# Shaping a helical minibinder against KhpA

A phenylalanine sat between the first two helices of the starting binder, touched by side chains from both. It belonged to the target, the bacterial RNA-binding protein KhpA, and the binder was an 80-residue miniprotein. Every structure and binding outcome described here was computed, and nothing was measured.

Target sequence: MVKTESDKEFLDFVVKALVDHPDDVKIDRKVDEMGVLLHLKVNPEDMGQIIGRSGSTARAIRTLVRIVGLKNQARVNLKIEEPEGGRSAGKKASEGLDDLKL

Starting binder: SLAEVKALMRTVEERALNAKHTLAELRAIIRSVKFGIDVMESYIANVDLSPEDRKIAEAVARINREYYAKFKAKEKKLNQ

Structure prediction before any mutation:
């Protein structure tokens, strides 16, 4: 019997080997009736390494994640979160307002 | 593609093999590589998948087995 989070551990291994800021790697695993969803967040400086030329690295990672998910008879999908600086929606006007700790 | 996945796996495993690890980190790597072997060999047995995915699984299993031996040797040295 394989542990249910082996897919997350495998993705963690792959990603941390590729990036320059392994301590910033966060993987959140959610399971629902559609399957397993792995949300990957990396340091913005590492996005280029994760995506690769023409998306080649991201495509390879998605393929590996999909295949390792077959063990659980569920689709495992990878979502790579955009860096916070690359998105302005809800930009946390409150965050810009107070920096929280003045 | 097959070439992209092979390149990724070799890059990942070489970088991991050449990096410094605590024993706990190395054991986690070994567990992940062993999982990769087991999953890919199961996948190869499932012939309902595309020929491309089958070739990918075969290549990844072979690469993971190659590096598994190297990681086990490193674990033995670190455990001394």
């Amino acid at each position: 019997m394989v542990k249910t989070e082996s897919d997350k551990e495998f993705l963690d291994f792959v990603v941390k080997a590729l990036v320059d800021h392994p301590d910033d790697v966060k993987i959140d695993r959610k399971v629902d009736e559609m399957g397993v969803l792995l949300h990957l967040k990396v340091n913005p400086e590492d996005m280029g390494q994760i995506i690769g030329r023409s998306g080649s690295t991201a495509r390879a990672i998605r393929t590996l994640v999909r295949i390792v998910g077959l063990k659980n008879q569920a689709r495992v999908n990878l979502k790579i979160e955009e860096p916070e600086g690359g998105r302005s929606a809800g930009k946390k006007a409150s965050e810009g307002l107070d920096d929280l700790k003045l | 593609s097959l070439a992209e996945v092979k390149a990724l796996m070799r890059t990942v495993e070489e970088r991991a093999l050449n990096a410094k690890h605590t024993l706990a980190e190395l054991r986690a790597i070994i567990r992940s590589v062993k999982f990769g072997i087991d999953v890919m060999e199961s996948y190869i047995a499932n012939v309902d998948l595309s020929p491309e995915d089958r070739k990918i699984a075969e290549a990844v299993a072979r690469i993971n087995r190659e590096y598994y031996a190297k990681f086990k040797a490193k674990e033995k040295k670190l455990n001394q």

That residue, target Phe13, was part of a hydrophobic surface that included Phe10, Val14 and Leu18 on one helix and Ala60, Leu64, Ile67 and Val68 on another. Target Glu9, Arg59 and Arg66 formed salt bridges with binder Arg31, Glu4 and Asp53, respectively. Each candidate carried substitutions in the binder and was compared with the parent sequence, meaning the best design up to that point.

## Candidate 1: p.Arg31His

The p.Arg31His candidate and the parent sequence were predicted to bind about equally. On binder helix 2, the arginine's salt bridge to target Glu9 became a hydrogen bond from histidine. Either polar partner apparently sufficed, and Arg31 stayed.

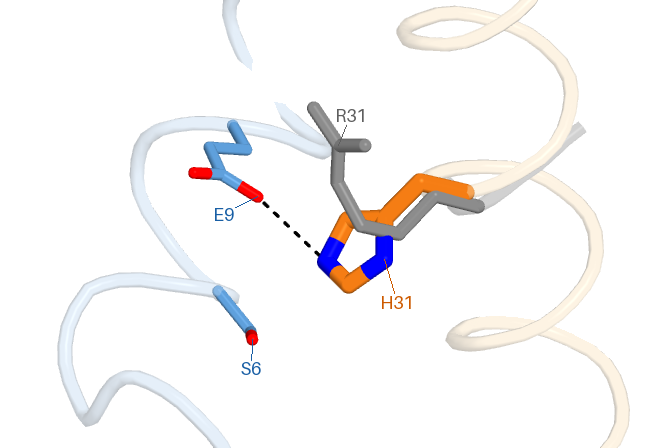
The p.Arg31His substitution, with the old side chain in gray, the new one in orange, and target Ser6 and Glu9 in blue. Only one of the repeated predictions is pictured each time, with dashes for its possible hydrogen bonds; the discussion ignores those that don't recur across predictions.

## Candidate 2: p.Ser32Thr

With p.Ser32Thr in place, the parent sequence was matched in predicted binding. The helix 2 serine touched target Phe13, while threonine, with its extra methyl group, also reached Phe10. That brought no clear benefit, and the substitution was set aside.

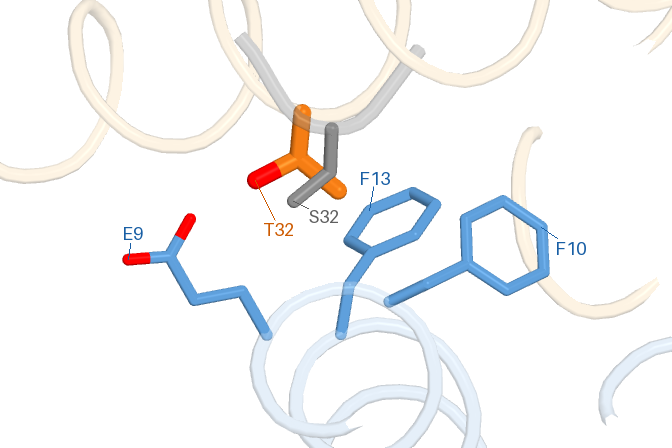
The p.Ser32Thr substitution beside target Glu9, Phe10 and Phe13.

## Candidate 3: p.Ser32Thr and p.Gly36Met

For p.Ser32Thr with p.Gly36Met, computed binding improved. Binder Gly36, on helix 2, had only grazed target Phe10, whereas methionine lay against both Phe10 and Val68. Binder Thr32 stayed on target Phe13. Elsewhere, binder Leu8 gained target Val14, and binder Arg15 lost its hydrogen bond to the target's Ala17 backbone.

Since threonine alone had been neutral, methionine probably supplied the gain by filling space that glycine left empty, although the two may have cooperated. Both were carried forward.

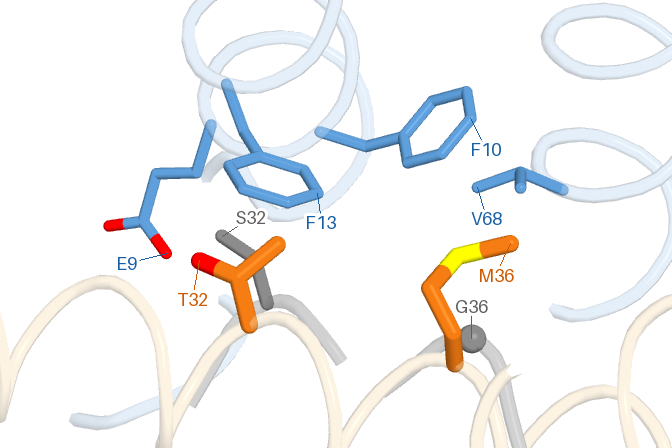
The p.Ser32Thr and p.Gly36Met substitutions with target Glu9, Phe10, Phe13 and Val68.

## Candidate 4: p.Val12Leu and p.Val60Met

Against the parent sequence, p.Val12Leu with p.Val60Met was predicted to bind far more weakly. On helix 1, Leu12 met the same target residues as valine had: Phe13, Val14, Ala17 and Leu18. On helix 3, Met60 kept target Leu64. Binder Arg15 regained its bond to target Ala17, but binder Leu8, Met9 and Ala16 lost target Val14, Leu64 and Phe13, respectively.

Extra bulk may have propped the surfaces apart, though neither substitution could be blamed individually. Both were dropped.

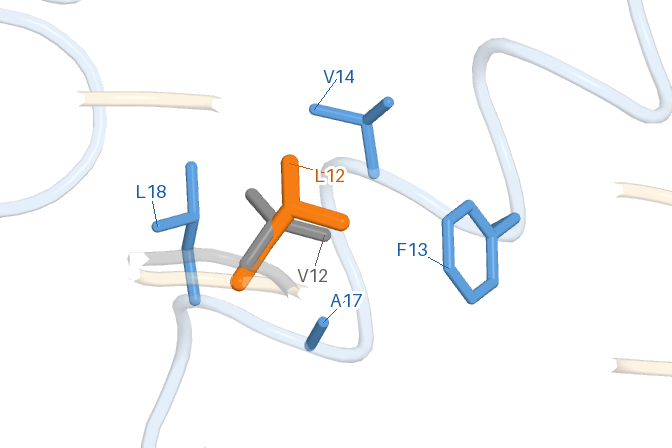
The p.Val12Leu substitution among target Phe13, Val14, Ala17 and Leu18.

## Candidate 5: p.Val12Ile

When p.Val12Ile was made, the parent sequence remained the better predicted binder. Isoleucine touched target Phe13, Val14, Ala17 and Leu18 just as valine had, so the contacts did not explain the loss. The site may have been too tight for one more carbon.

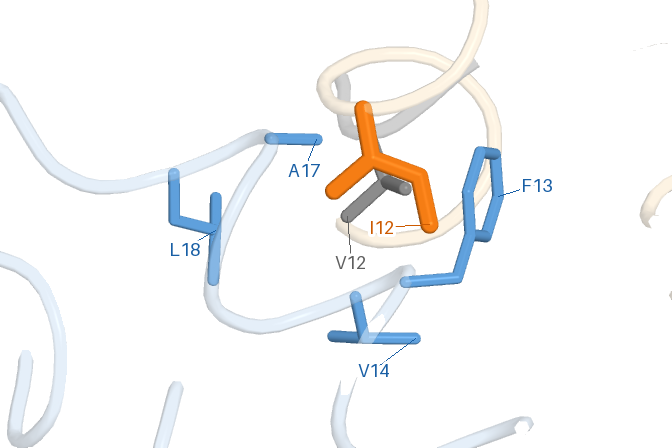
The p.Val12Ile substitution facing target Phe13, Val14, Ala17 and Leu18.

## Candidate 6: p.Asp53Asn

In the case of p.Asp53Asn, modelled binding held. Replacing the helix 3 carboxylate with a neutral amide removed the salt bridge to target Arg66 and left no lasting target contact. The bridge seemed to contribute little, as is common when water competes for charged groups. Asp53 was retained.

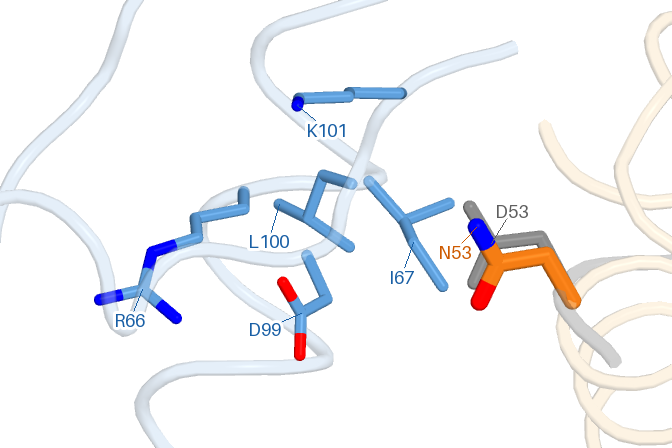
The p.Asp53Asn substitution with target residues including Arg66 and Ile67.

## Candidate 7: p.Met36Val

Comparing p.Met36Val with the parent sequence gave a predicted tie. Valine kept target Phe10 but fell short of Val68, while binder Leu8 and Met9 lost target Val14 and Leu64, respectively. Covering Phe10 therefore looked more important at this position than reaching Val68. Methionine stayed.

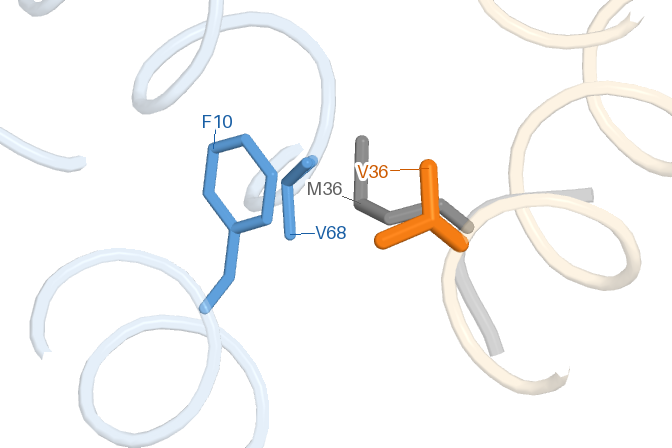
The p.Met36Val substitution near target Phe10 and Val68.

## Candidate 8: p.Val5Ile

Once p.Val5Ile was introduced, the candidate was expected to bind about as well as the parent sequence. Both helix 1 side chains rested on target Ala60, Thr63 and Leu64, although binder Leu8 lost target Val14. The extra carbon apparently fitted here but found no new partner, and Val5 was kept.

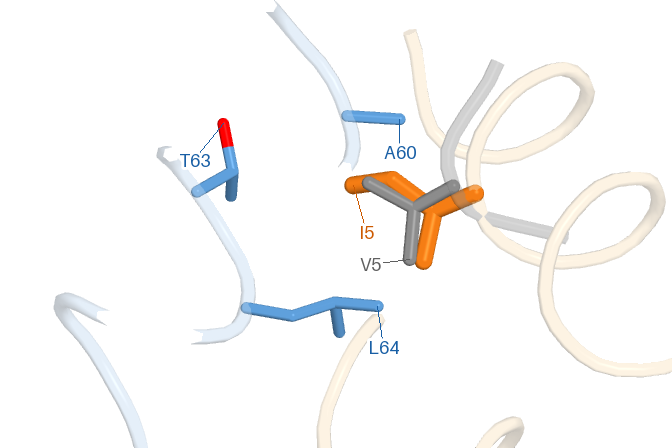
The p.Val5Ile substitution against target Ala60, Thr63 and Leu64.

## Candidate 9: p.Arg15Phe and p.Tyr43Trp

For p.Arg15Phe with p.Tyr43Trp, predicted binding worsened. Binder Arg15, on helix 1, had hydrogen-bonded to the backbone of target Leu18, whereas phenylalanine simply leaned on Ala17. Binder Tyr43, on helix 2, had touched target Ile67, Leu70 and Lys71 and hydrogen-bonded to the backbone of the latter two. Tryptophan kept only nonpolar contact with Ile67 and Leu70.

Lost hydrogen bonds or the larger ring could have been responsible, but the effects were not separable. Neither substitution was kept.

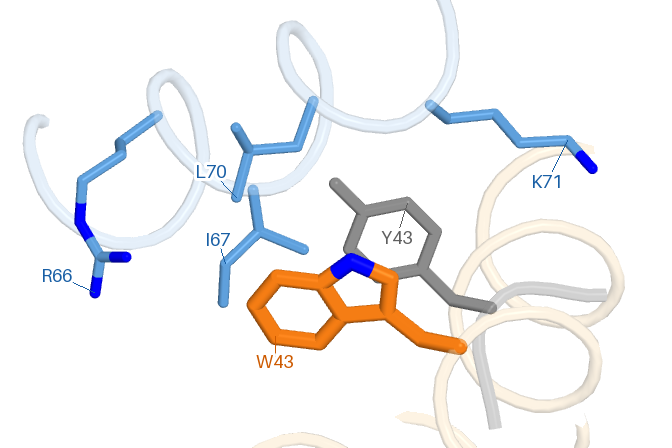
The p.Tyr43Trp substitution beside target Arg66, Ile67, Leu70 and Lys71.

## Candidate 10: p.Met36Tyr and p.Tyr43Trp

With p.Met36Tyr and p.Tyr43Trp installed, the parent sequence was still the stronger predicted binder and was retained. Binder Tyr36 touched target Phe10 and bonded to its backbone, but gave up Val68. Binder Trp43 reached target Ile67, Leu70 and Lys71 without tyrosine's hydrogen bonds. Binder Ala16 and Phe35 also lost target Phe13 and Val68, respectively.

Two enlarged side chains may have crowded helix 2. Trp43 appeared in both this pair and the previous one, but was never tested alone.

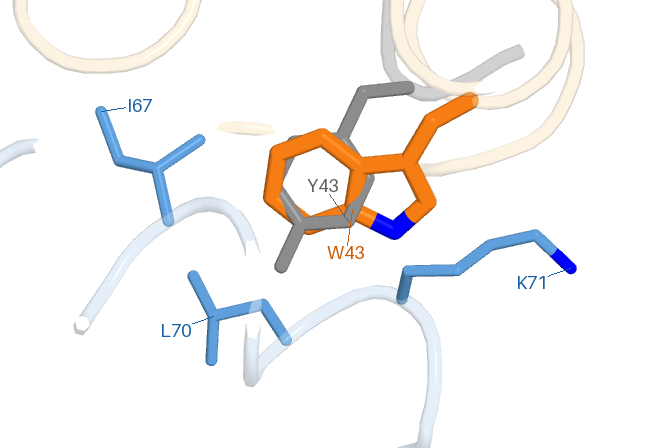
The p.Tyr43Trp substitution with target Ile67, Leu70 and Lys71.

## Candidate 11: p.Val12Trp

The consequence of p.Val12Trp was a large fall in computed binding. The indole met the same target residues as valine, but binder Ala16 lost target Phe13 and binder Met36 lost target Val68. This supported the idea that bulk at position 12 held neighbouring residues off the target. Tryptophan was discarded.

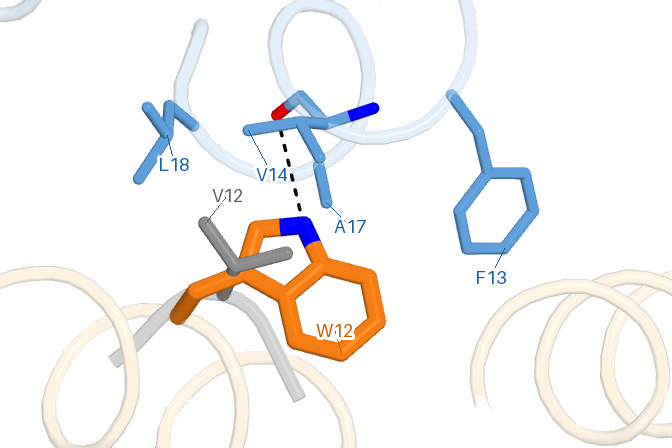
The p.Val12Trp substitution among target Phe13, Val14, Ala17 and Leu18.

## Candidate 12: p.Tyr43Ile

Against the parent sequence, p.Tyr43Ile was predicted to bind more tightly. Isoleucine gave up target Leu70 and the backbone hydrogen bonds, kept Ile67 and Lys71, and picked up Val68. Binder Phe35 and Met36 lost that valine, and Met36 gained target Phe13. Binder Arg15 added a hydrogen bond to the target's Ala17 backbone and a salt bridge to its Asp20.

A compact aliphatic group seemed to suit this patch better than a ring, perhaps letting both helices settle. Ile43 was carried forward.

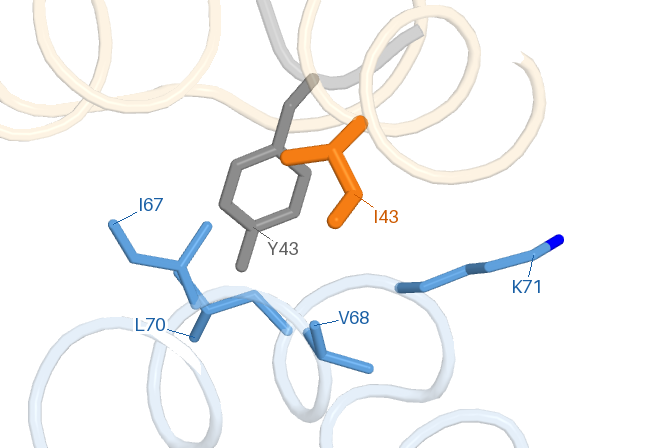
The p.Tyr43Ile substitution alongside target Ile67, Val68, Leu70 and Lys71.

## Candidate 13: p.Val12Ala

When p.Val12Ala went ahead, the parent sequence was outperformed in predicted binding. Alanine touched only target Val14, giving up Phe13, Ala17 and Leu18. Binder Thr11 gained target Leu18 as binder Leu8 lost it, binder Met40 gained target Val68, and binder Val5 and Met9 lost target Leu64.

Given the results with larger residues, a plausible reading was that even valine had been too big for helix 1 to seat comfortably. Ala12 joined the parent sequence.

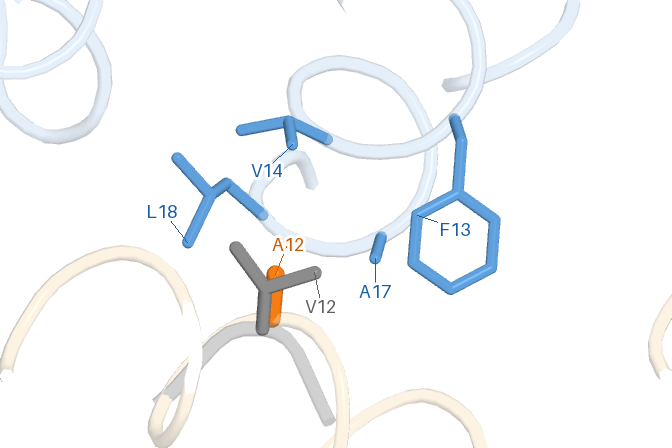
The p.Val12Ala substitution opposite target Phe13, Val14, Ala17 and Leu18.

## Candidate 14: p.Met36Trp

For p.Met36Trp, modelled binding worsened sharply. Tryptophan kept methionine's partners, target Phe10 and Phe13, and added Glu9. Binder helix 1 gained contacts with target Phe10, Leu18 and Leu64, but binder Ala16 and Val33 both lost target Phe13, and binder Phe35 lost target Glu9. The rigid indole probably disturbed the fit around Phe13, and Met36 stayed.

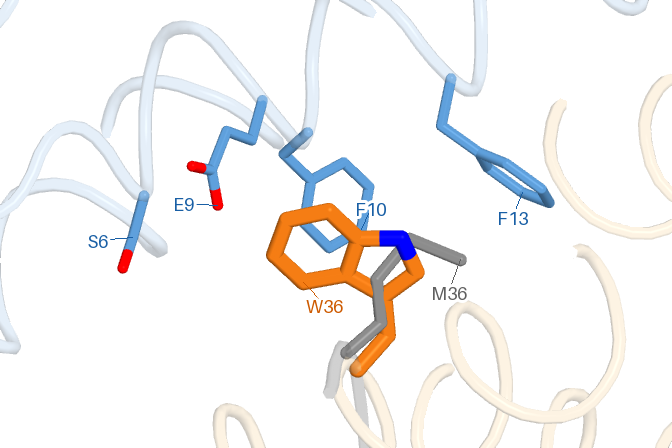
The p.Met36Trp substitution with target Ser6, Glu9, Phe10 and Phe13.

## Candidate 15: p.Thr11Lys and p.Lys55Arg

The candidate carrying p.Thr11Lys and p.Lys55Arg came out level with the parent sequence in predicted binding. On helix 1, Lys11 preserved threonine's contact with target Leu18 and added a hydrogen bond to Gln49. Position 55, on binder helix 3, did not consistently engage the target with either side chain. The pair was not adopted.

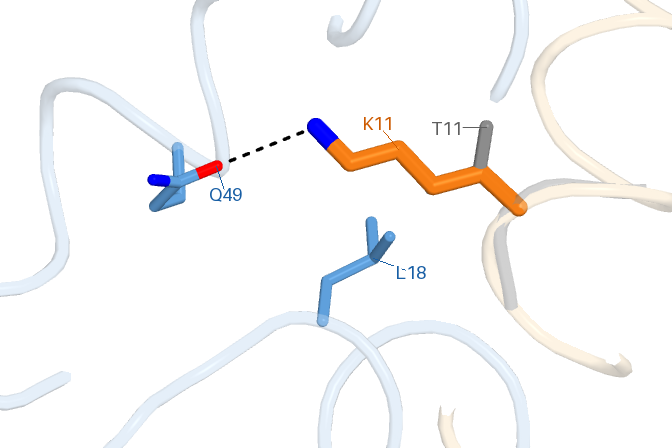
The p.Thr11Lys substitution near target Leu18 and Gln49.

## Candidate 16: p.Thr11Lys

With p.Thr11Lys alone, the parent sequence was again matched in computed binding. Lysine still touched target Leu18 and bonded to Gln49. That bond may only have repaid the cost of desolvating and ordering a flexible side chain. Thr11 remained.

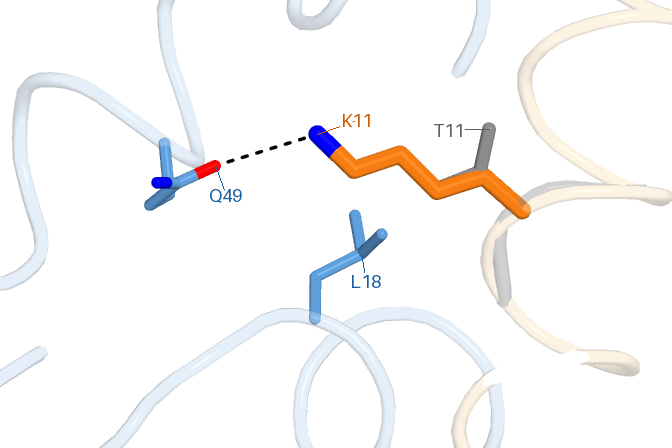
The lone p.Thr11Lys substitution with target Leu18 and Gln49.

## Candidate 17: p.Leu8Glu and p.Val47Ile

The effect of p.Leu8Glu with p.Val47Ile was a steep drop in predicted binding. Binder Leu8, on helix 1, had nestled against target Val14, Ala60 and Ile61, while binder Val47, in a loop, had touched target Leu70. The candidate could not be placed reliably on the target, so its contacts were unknown. Putting a charge into a hydrophobic site was the likelier cause, although neither substitution was isolated. Both were rejected.

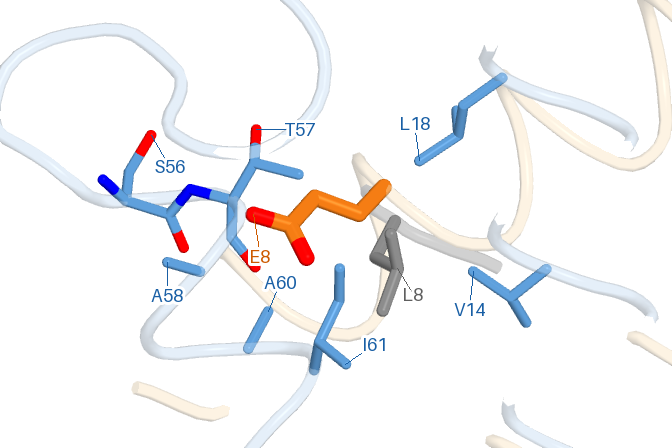
The p.Leu8Glu substitution, overlaid on the parent sequence's pose, with target residues including Val14, Leu18, Ala60 and Ile61.

## The resulting design

Best sequence overall: SLAEVKALMRTAEERALNAKHTLAELRAIIRTVKFMIDVMESIIANVDLSPEDRKIAEAVARINREYYAKFKAKEKKLNQ

This design carried p.Val12Ala, p.Ser32Thr, p.Gly36Met and p.Tyr43Ile. It was predicted to bind far better than the starting binder, and its interface was modelled with confidence.

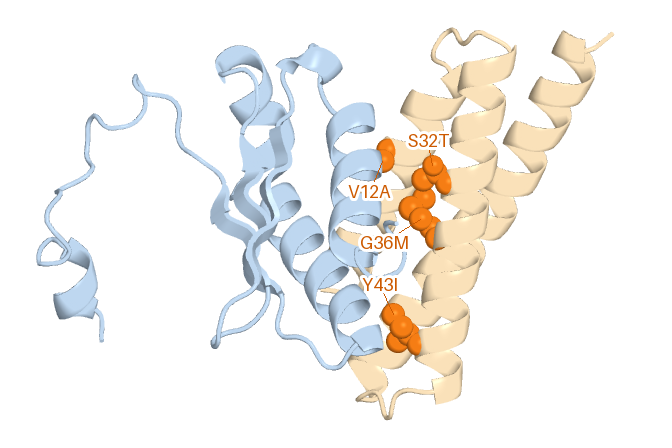
The whole final complex, with the target in pale blue, the binder in pale orange and side chains that differ from the start as orange spheres.

## What KhpA wanted from a binder

The predictions favored a hydrophobic face with carefully sized side chains. On binder helix 1, that meant a small alanine at position 12 against target Val14, and probably a nonpolar residue such as Leu8 against target Ala60 and Ile61. On helix 2, it meant an aliphatic residue at position 36 over target Phe10 (methionine, though valine matched it when tried) and isoleucine at position 43 against target Ile67 and Val68. Binder Glu13, Ala16, Thr32, Val33 and Met36 surrounded target Phe13.

Among the polar contacts, binder Arg15 engaged the target's Ala17 and Leu18 backbone and its Asp20, and binder Glu4 paired with target Arg59, though neither was tested alone. Polar substitutions at binder positions 11, 31 and 53 made little computed difference.

The predictions disfavored anything larger than valine at binder position 12 and tryptophan at 36. From paired substitutions only, they also cautioned against a charge at 8, phenylalanine at 15, tyrosine at 36 and tryptophan at 43.